An arginine at the start of a helix is the landmark of this site, with a glycine beside it and a methionine about a turn further on. It belongs to the target, a DNA-binding transcriptional regulator from Eubacteriales with an XRE-family helix-turn-helix domain. The binder is an antibody Fv. Nothing here is measured: structures and outcomes alike are computed predictions.

Target sequence: MGFPERLVELRTRHGMTQKELAEKLGVSRGTIGMYEIGQRDPDTETIIKLTKIFNVSADYLMGLSDIPNPYKDTTNDSSSNADNEIKPDDNEEYFTISELIAFIKEKRKKKEGK

Starting Fv: VH: EVQLVESGGGLVKPGGSLKLSCTASGFTFNDDIMSWVRQTPEKRLEWVAFIDPAGGDAYYPDTVKGRFTISRDNAENTLYLQMSSLKSEDTAIYYCARDSEPGLDYWGLGTTLTVSS VL: DIQMTQSPSSLSASLGGRVTITCKASQDLYNRLAWYQHKPGKGPRLLIHYASKLQPGIPSRFSGSGSGRDYSFSISNLEPEDVATYYCLQNARGYSFGAGTKLELK

Predicted complex (target, then binder):
Amino acid sequence: MGFPERLVELRTRHGMTQKELAEKLGVSRGTIGMYEIGQRDPDTETIIKLTKIFNVSADYLMGLSDIPNPYKDTTNDSSSNADNEIKPDDNEEYFTISELIAFIKEKRKKKEGK
Amino acid sequence: EVQLVESGGGLVKPGGSLKLSCTASGFTFNDDIMSWVRQTPEKRLEWVAFIDPAGGDAYYPDTVKGRFTISRDNAENTLYLQMSSLKSEDTAIYYCARDSEPGLDYWGLGTTLTVSS
Amino acid sequence: DIQMTQSPSSLSASLGGRVTITCKASQDLYNRLAWYQHKPGKGPRLLIHYASKLQPGIPSRFSGSGSGRDYSFSISNLEPEDVATYYCLQNARGYSFGAGTKLELK
């Protein structure tokens, strides 16, 4: 199962139409359609937005893992628990691959420094 | 009401060229993937091409790649299929189709291409 | 490329009866399978998408089911307007159609 199949699954499970997801991402409905039939790959910024919308890891979204959010049980660096406890610095939007890598590095440093 | 009206079909000799048009109305044309699908004399449906909403990316099966070009004019709500190096196997009814959620949901009536000596 | 095997190629049934058409894919479709009705002189009509979801305005006597590689389409309480050719379409990776099933009334 790869990104097109996971996108359909996640969107459908959240009760969203292609149009609704397109509005959240700032793209056309047809662009979502292209993603879902495996004919267009999303850019890194879109991947980051999708991880936030669906609360899943990029690895899950890309079909590299079967675990939707592997970090949920070990830290509060997922969005759902960030409001209640000491949190990693994850409030920024991630628009590039280098920004995503920097975000992962900061989370790893916080875990190691404890 | 969604309408898709194809035109430009006809009789062409092998090796010839022809351009099909499809005029769209009743929906926001530039939001949707648009496709050409053909029905052969054997009644098979074959996908021929589709094009992204902006018109920047086009996709083809190997059977027509390099010979057919799909394009769109979003200002005129018109989809095109430029066909060249036509073969007898290209004889078919060509349909314009809209791809929305839940898929190819509206099709035109078709226009007929016959490739014959 | 995903290969679609549609069966049967034709069938004949009585008014008020029930028919079932199947499509088998060469790989998992994850329910990305649609069913179309095609009548001469008209464009194909989308009946069912995502394996089992009826399009608005399609009578409930049309139904779809299945998962993985194996999908079925049924018409109950056959009416004269159901005489047509029926096709499945996969949209899991590009588009591929089944070969079609011609339905006739006895």

Binder residues carry H: or L: for the heavy or light chain, and target residues have no prefix. Numbering runs sequentially along each chain, not by an antibody scheme.

At the outset, Arg29 forms a salt bridge with H:Asp32, while H:Ile33, H:Phe50 and H:Tyr59 gather around Met34. H:Glu101 pairs with Arg11, and the light chain meets Ile37 and the target's N-terminal stretch. Each round modifies the incumbent, the best design so far.

## Round 1: H:Ile33 and H:Pro53

With serine in place of H:Ile33 and glutamate in place of H:Pro53, the Fv is predicted to bind better and becomes the incumbent. In CDR-H1, the small serine gives up isoleucine's packing against Gly30, Gly33 and Met34. In CDR-H2, where proline rested on Ser28 and Gly30, glutamate lies along Arg29 and hydrogen bonds to the backbone of Arg29 and Gly30.

The first turn of a helix has free backbone NH groups that suit a carboxylate. That may outweigh the accompanying loss of the H:Asp32 salt bridge and of H:Asp31's hydrogen bond to Gly30, though this round cannot divide the credit.

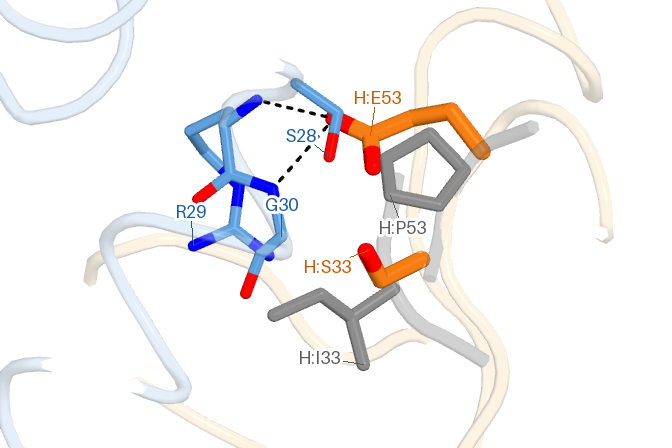
Glutamate in place of H:Pro53 and serine in place of H:Ile33 near Ser28, Arg29 and Gly30, with the old binder laid onto the new pose, old side chains gray, new ones orange and target residues blue. In every panel, a dashed line is a polar contact in that particular model; the text follows the consensus of the predictions, so the two can differ.

## Round 2: H:Ala54 and H:Asp57

Lysine in place of H:Ala54 and glutamate in place of H:Asp57 improve predicted binding, and both CDR-H2 substitutions carry forward. The longer acid keeps the salt bridge to Arg40 and adds a hydrogen bond to Thr31, while H:Asp52 and H:Glu53 settle against Ser28. Neither residue at H:54 makes steady contact. Glutamate's reach is a tempting explanation, but an indirect effect of lysine remains possible.

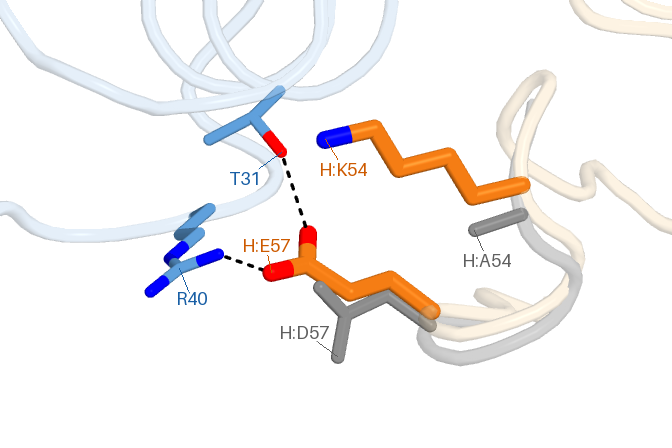
Glutamate in place of H:Asp57 and lysine in place of H:Ala54, with Thr31 and Arg40.

## Round 3: H:Phe50 and L:Tyr30

A variant with isoleucine in place of H:Phe50 and methionine in place of L:Tyr30 is predicted to bind far worse. In CDR-L1, methionine covers Met1 and Glu5 as tyrosine did. Isoleucine still meets Met34 but no longer reaches Gly30, and nearby H:Asp52 lets go of Ser28. A flat ring probably fits the surface over a glycine better than a short branched chain, although either substitution could contribute.

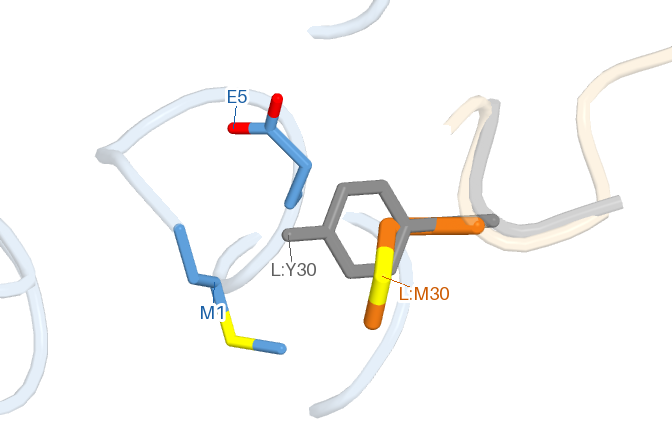
Methionine in place of L:Tyr30, beside Met1 and Glu5.

## Round 4: H:Glu57 and L:Tyr95

Aspartate in place of H:Glu57, together with phenylalanine in place of L:Tyr95, makes predicted binding worse. The contacts do not explain it: aspartate holds both Thr31 and Arg40 here, and the CDR-L3 ring still leans on Ile37 without its hydroxyl. The incumbent stays.

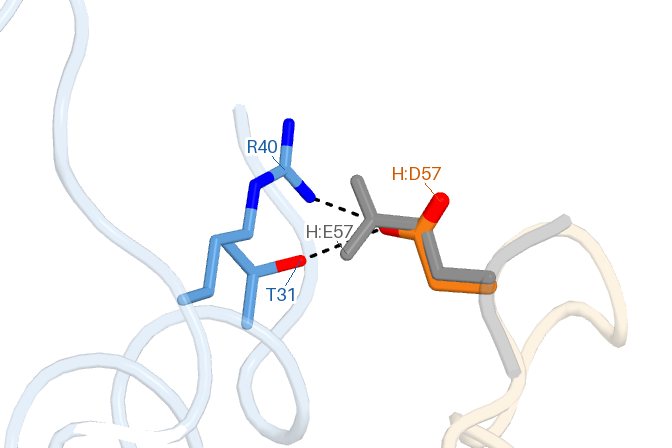
Aspartate in place of H:Glu57, with Thr31 and Arg40.

## Round 5: H:Glu53 and H:Ser100

Put serine in place of H:Glu53 and asparagine in place of H:Ser100, and the design is predicted to bind much worse. Serine at H:53 has no steady contact, so the hydrogen bonds to the Arg29 and Gly30 backbone vanish. In CDR-H3, H:100 only grazes Arg29 either way. Farther off, L:Arg32 loses its bond to the Glu36 backbone and ends up near the like-charged Arg11. The missing glutamate is the likelier cause.

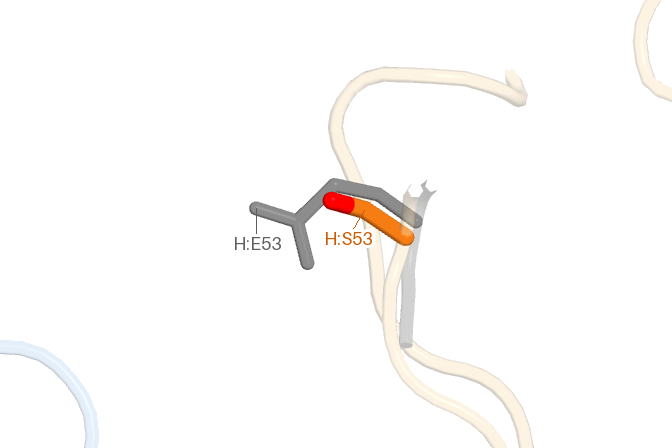
Serine in place of H:Glu53, with the old binder laid onto the new pose and no target residue close enough to draw.

## Round 6: H:Asp52 and L:Arg32

Methionine in place of H:Asp52 and asparagine in place of L:Arg32 give far worse predicted binding. In the incumbent, the aspartate hydrogen bonds to Ser28 and the arginine to the Glu36 backbone. The variant cannot be placed reliably on the target, so its contacts are unknown. Methionine lacks the carboxylate and asparagine lacks arginine's reach, and either loss might matter.

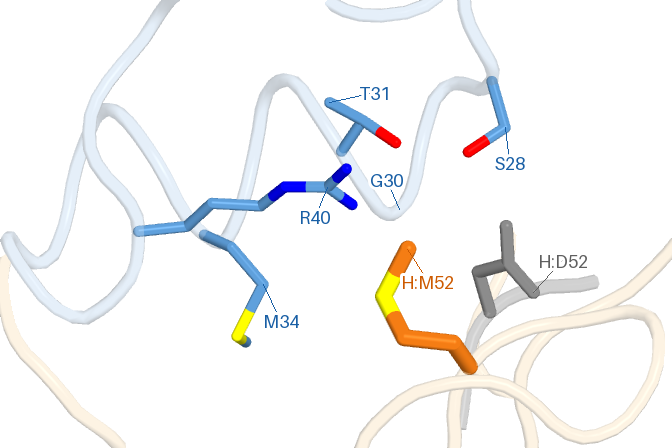
Methionine in place of H:Asp52, with Ser28, Gly30, Thr31, Met34 and Arg40.

## Round 7: H:Ser100

With glycine in place of H:Ser100, the Fv is predicted to bind about as well as before. Serine only brushes Arg29, and glycine does little more with Gln18 and Arg29, so the hydroxyl appears dispensable. The incumbent keeps its serine.

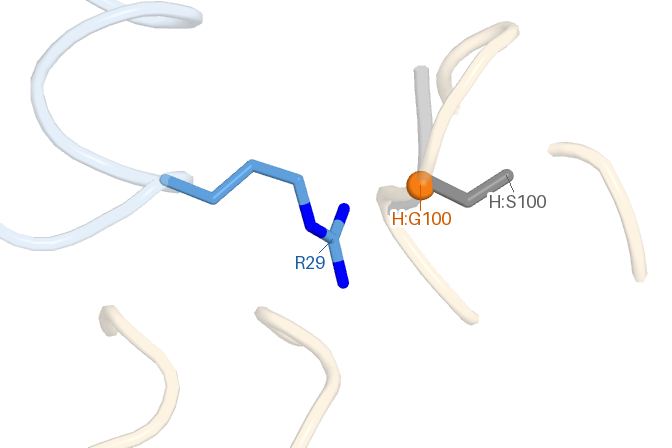
Glycine in place of H:Ser100, near Arg29.

## Round 8: H:Tyr59 and L:Arg93

Predicted binding is far worse with tryptophan in place of H:Tyr59 and isoleucine in place of L:Arg93. The tyrosine lies against Met34, Gln39 and Arg40, while the CDR-L3 arginine rests on Pro4 and pairs with Glu5. No trustworthy arrangement emerges for the variant. Isoleucine cannot form that salt bridge, and tryptophan may be too bulky, but the two effects cannot be separated here.

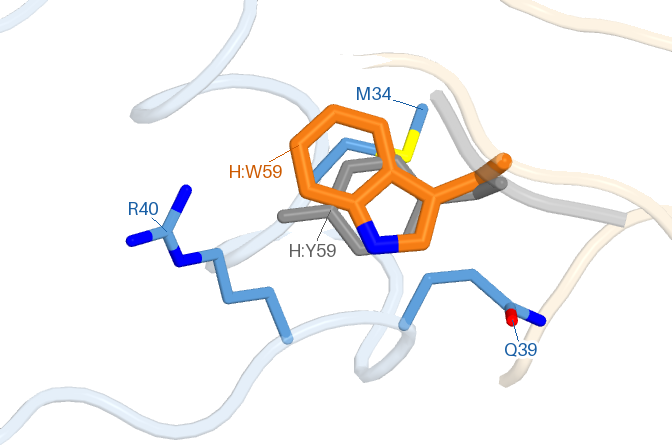
Tryptophan in place of H:Tyr59, with Met34, Gln39 and Arg40.

## Round 9: H:Pro102

Isoleucine in place of H:Pro102 yields a design that is predicted to bind better, and it takes over as the incumbent. Neither residue touches the target steadily, so contacts offer no explanation. Removing proline's backbone constraint may help CDR-H3 position neighbouring H:Glu101, but that is conjecture.

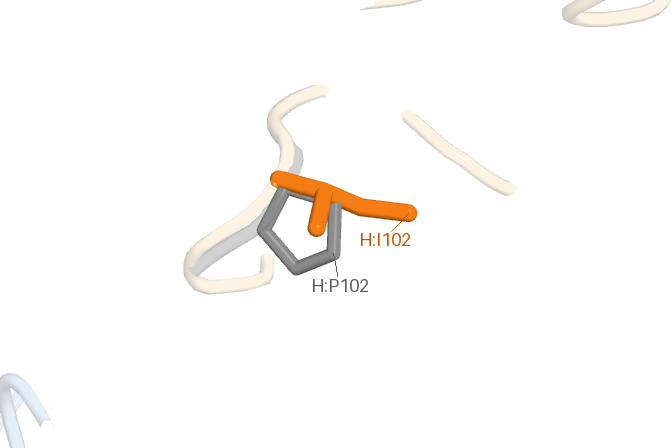
Isoleucine in place of H:Pro102, with no target residue near enough to draw.

## Round 10: H:Phe50 and H:Glu57

Given leucine in place of H:Phe50 and histidine in place of H:Glu57, the Fv is predicted to bind much worse. Leucine, like isoleucine earlier, keeps Met34 and loses Gly30. Histidine hydrogen bonds to Arg40 and lies against it, but the salt bridge and the Thr31 bond are gone. Framework residue H:Trp47 also leaves Gln39. Losing either the phenyl ring or the charge could account for the drop.

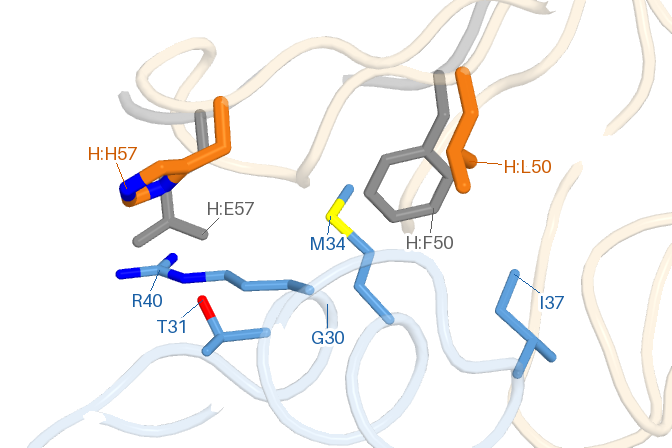
Histidine in place of H:Glu57 and leucine in place of H:Phe50, with Gly30, Thr31, Met34, Ile37 and Arg40.

## Round 11: H:Ser33 and H:Glu53

Glycine in place of H:Ser33 plus aspartate in place of H:Glu53 sharply worsens predicted binding. The serine hydrogen bonds to Arg29 in this incumbent, whereas glycine hardly meets it. Aspartate preserves the charge at H:53 but only skims Ser28, Arg29 and Gly30. It seems too short to reach the backbone, although the lost serine bond may share the blame.

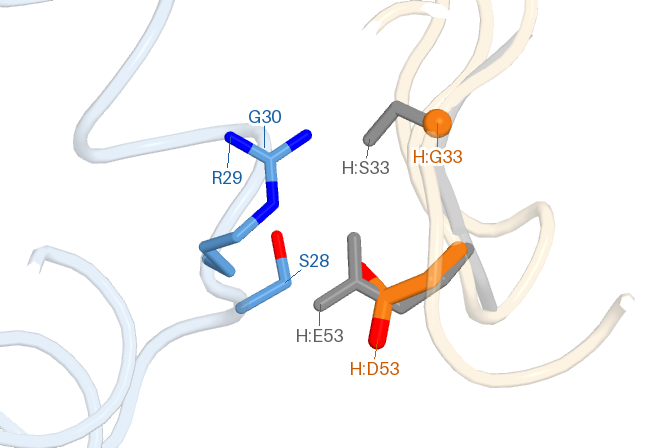
Aspartate in place of H:Glu53 and glycine in place of H:Ser33, with Ser28, Arg29 and Gly30.

## Round 12: H:Asp52 and H:Glu101

The combination of threonine in place of H:Asp52 and histidine in place of H:Glu101 is predicted to bind far worse. Threonine trades the Ser28 hydrogen bond for contact with Gly30. Histidine sits loosely by Gln18 and Arg29, forfeiting glutamate's salt bridge to Arg11 and its bond to the Gln18 backbone. Both lost acids plausibly contribute.

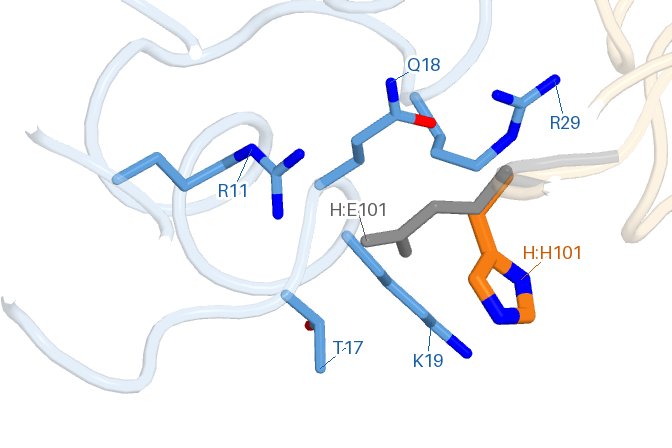
Histidine in place of H:Glu101, with Arg11, Thr17, Gln18, Lys19 and Arg29.

## Round 13: H:Glu53

Glycine in place of H:Glu53 is enough alone to make predicted binding far worse. The position loses all steady contact, including its bonds to the Arg29 and Gly30 backbone, and H:Asp52 no longer nestles against Ser28. This isolates the glutamate and supports the idea that it anchors the start of the helix.

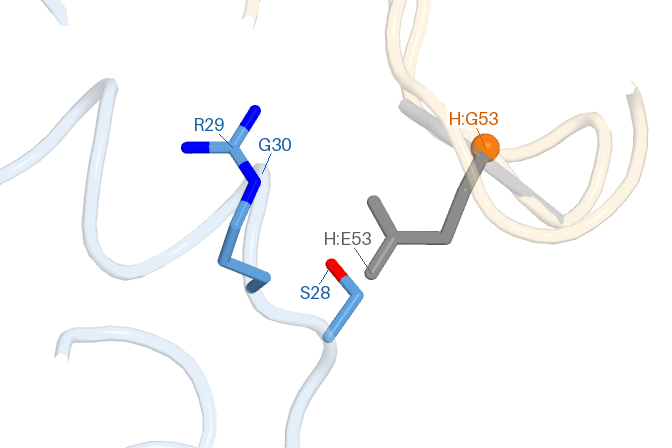
Glycine in place of H:Glu53, near Ser28, Arg29 and Gly30.

## Round 14: H:Glu53

With proline in place of H:Glu53, restoring the starting residue, the design is predicted to bind much worse. Its placement is too uncertain to read contacts from. Proline's side chain cannot supply glutamate's hydrogen bonds, which fits the results with serine, aspartate and glycine.

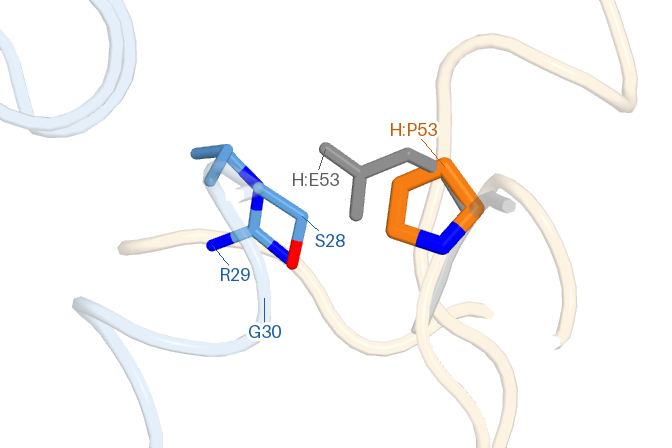
Proline in place of H:Glu53, with the variant laid onto the earlier design's pose beside Ser28, Arg29 and Gly30.

## Round 15: L:Arg93

Alanine in place of L:Arg93 brings a large fall in predicted binding. The Glu5 salt bridge and the Pro4 packing disappear, leaving only a glancing contact with Ile37. As the sole substitution, it points directly to the arginine, whose charge and long aliphatic stem probably both help.

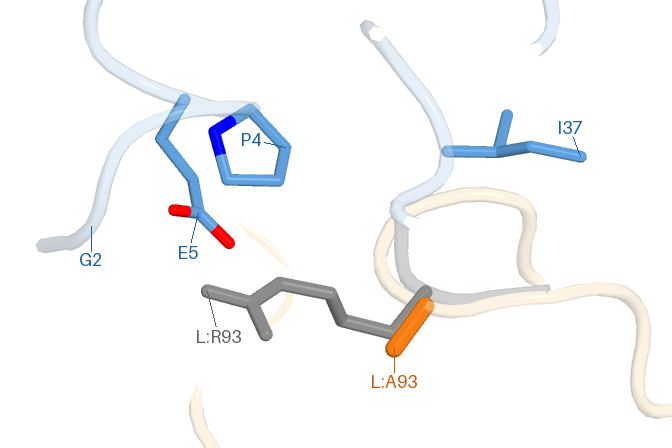
Alanine in place of L:Arg93, with Gly2, Pro4, Glu5 and Ile37.

## Round 16: H:Asp52 and L:Asn91

An Fv carrying asparagine in place of H:Asp52 and alanine in place of L:Asn91 is predicted to bind worse. Asparagine loses the Ser28 hydrogen bond, while L:91 stays at the fringe of Glu36 and Ile37. The serine hydroxyl may prefer a charged acceptor to a neutral amide. H:Glu53 picks up a bond to Ser28, perhaps softening the loss.

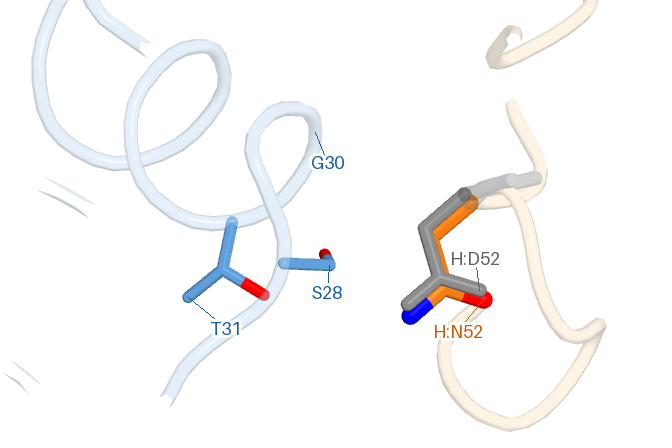
Asparagine in place of H:Asp52, with Ser28, Gly30 and Thr31.

## Round 17: H:Glu101 and L:Tyr95

Histidine in place of H:Glu101 and lysine in place of L:Tyr95 leave predicted binding far worse. Histidine touches Gln18 but again loses the Arg11 salt bridge and the backbone bond. Lysine makes no steady contact where tyrosine covered the hydrophobic Ile37. Both losses look costly, though neither is tested alone.

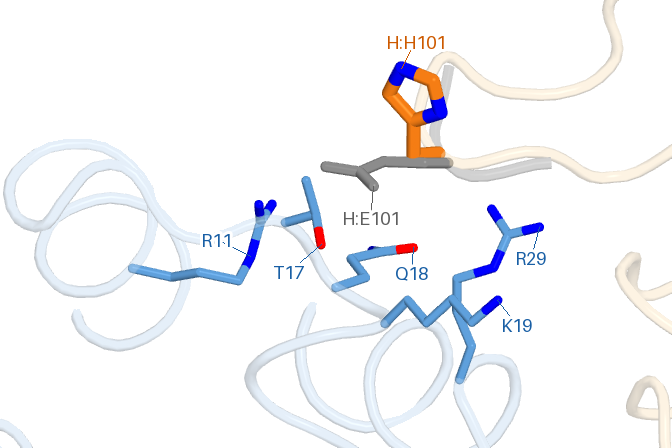
Histidine in place of H:Glu101, shown with Arg11, Thr17, Gln18, Lys19 and Arg29.

## What the target wants

The best design is the incumbent from round 9, predicted to bind far better than the start, with a confidently modelled interface. Its new residues are H:Ser33, H:Glu53, H:Lys54, H:Glu57 and H:Ile102.

Final Fv: VH: EVQLVESGGGLVKPGGSLKLSCTASGFTFNDDSMSWVRQTPEKRLEWVAFIDEKGGEAYYPDTVKGRFTISRDNAENTLYLQMSSLKSEDTAIYYCARDSEIGLDYWGLGTTLTVSS VL: DIQMTQSPSSLSASLGGRVTITCKASQDLYNRLAWYQHKPGKGPRLLIHYASKLQPGIPSRFSGSGSGRDYSFSISNLEPEDVATYYCLQNARGYSFGAGTKLELK

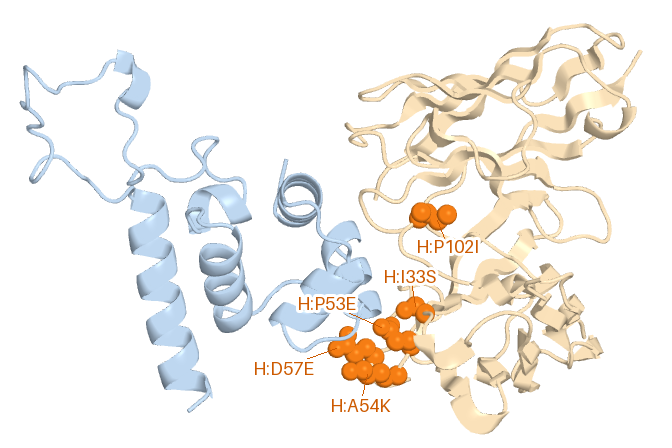
The whole final complex, with the target pale blue, the binder pale orange and side chains that differ from the start as orange spheres.

The predictions most clearly favor glutamate at H:53, reaching the backbone of Arg29 and Gly30, and arginine at L:93, against Pro4 and Glu5. Single substitutions support both, as well as isoleucine over proline at H:102, which makes no steady contact.

On the weaker evidence of paired substitutions, they favor further acids: aspartate at H:52 for Ser28, glutamate at H:57 for Thr31 and Arg40, and glutamate at H:101 for Arg11 and Gln18. They also favor keeping the aromatic packing of H:Phe50 over Gly30 and Met34, H:Tyr59 along Met34, Gln39 and Arg40, and L:Tyr95 on Ile37.

By the same predictions, the things to avoid are shortening or neutralizing those acids, removing the arginine at L:93 and exchanging the H:50 ring for a branched aliphatic chain. Tryptophan at H:59 and lysine at L:95 also deserve caution.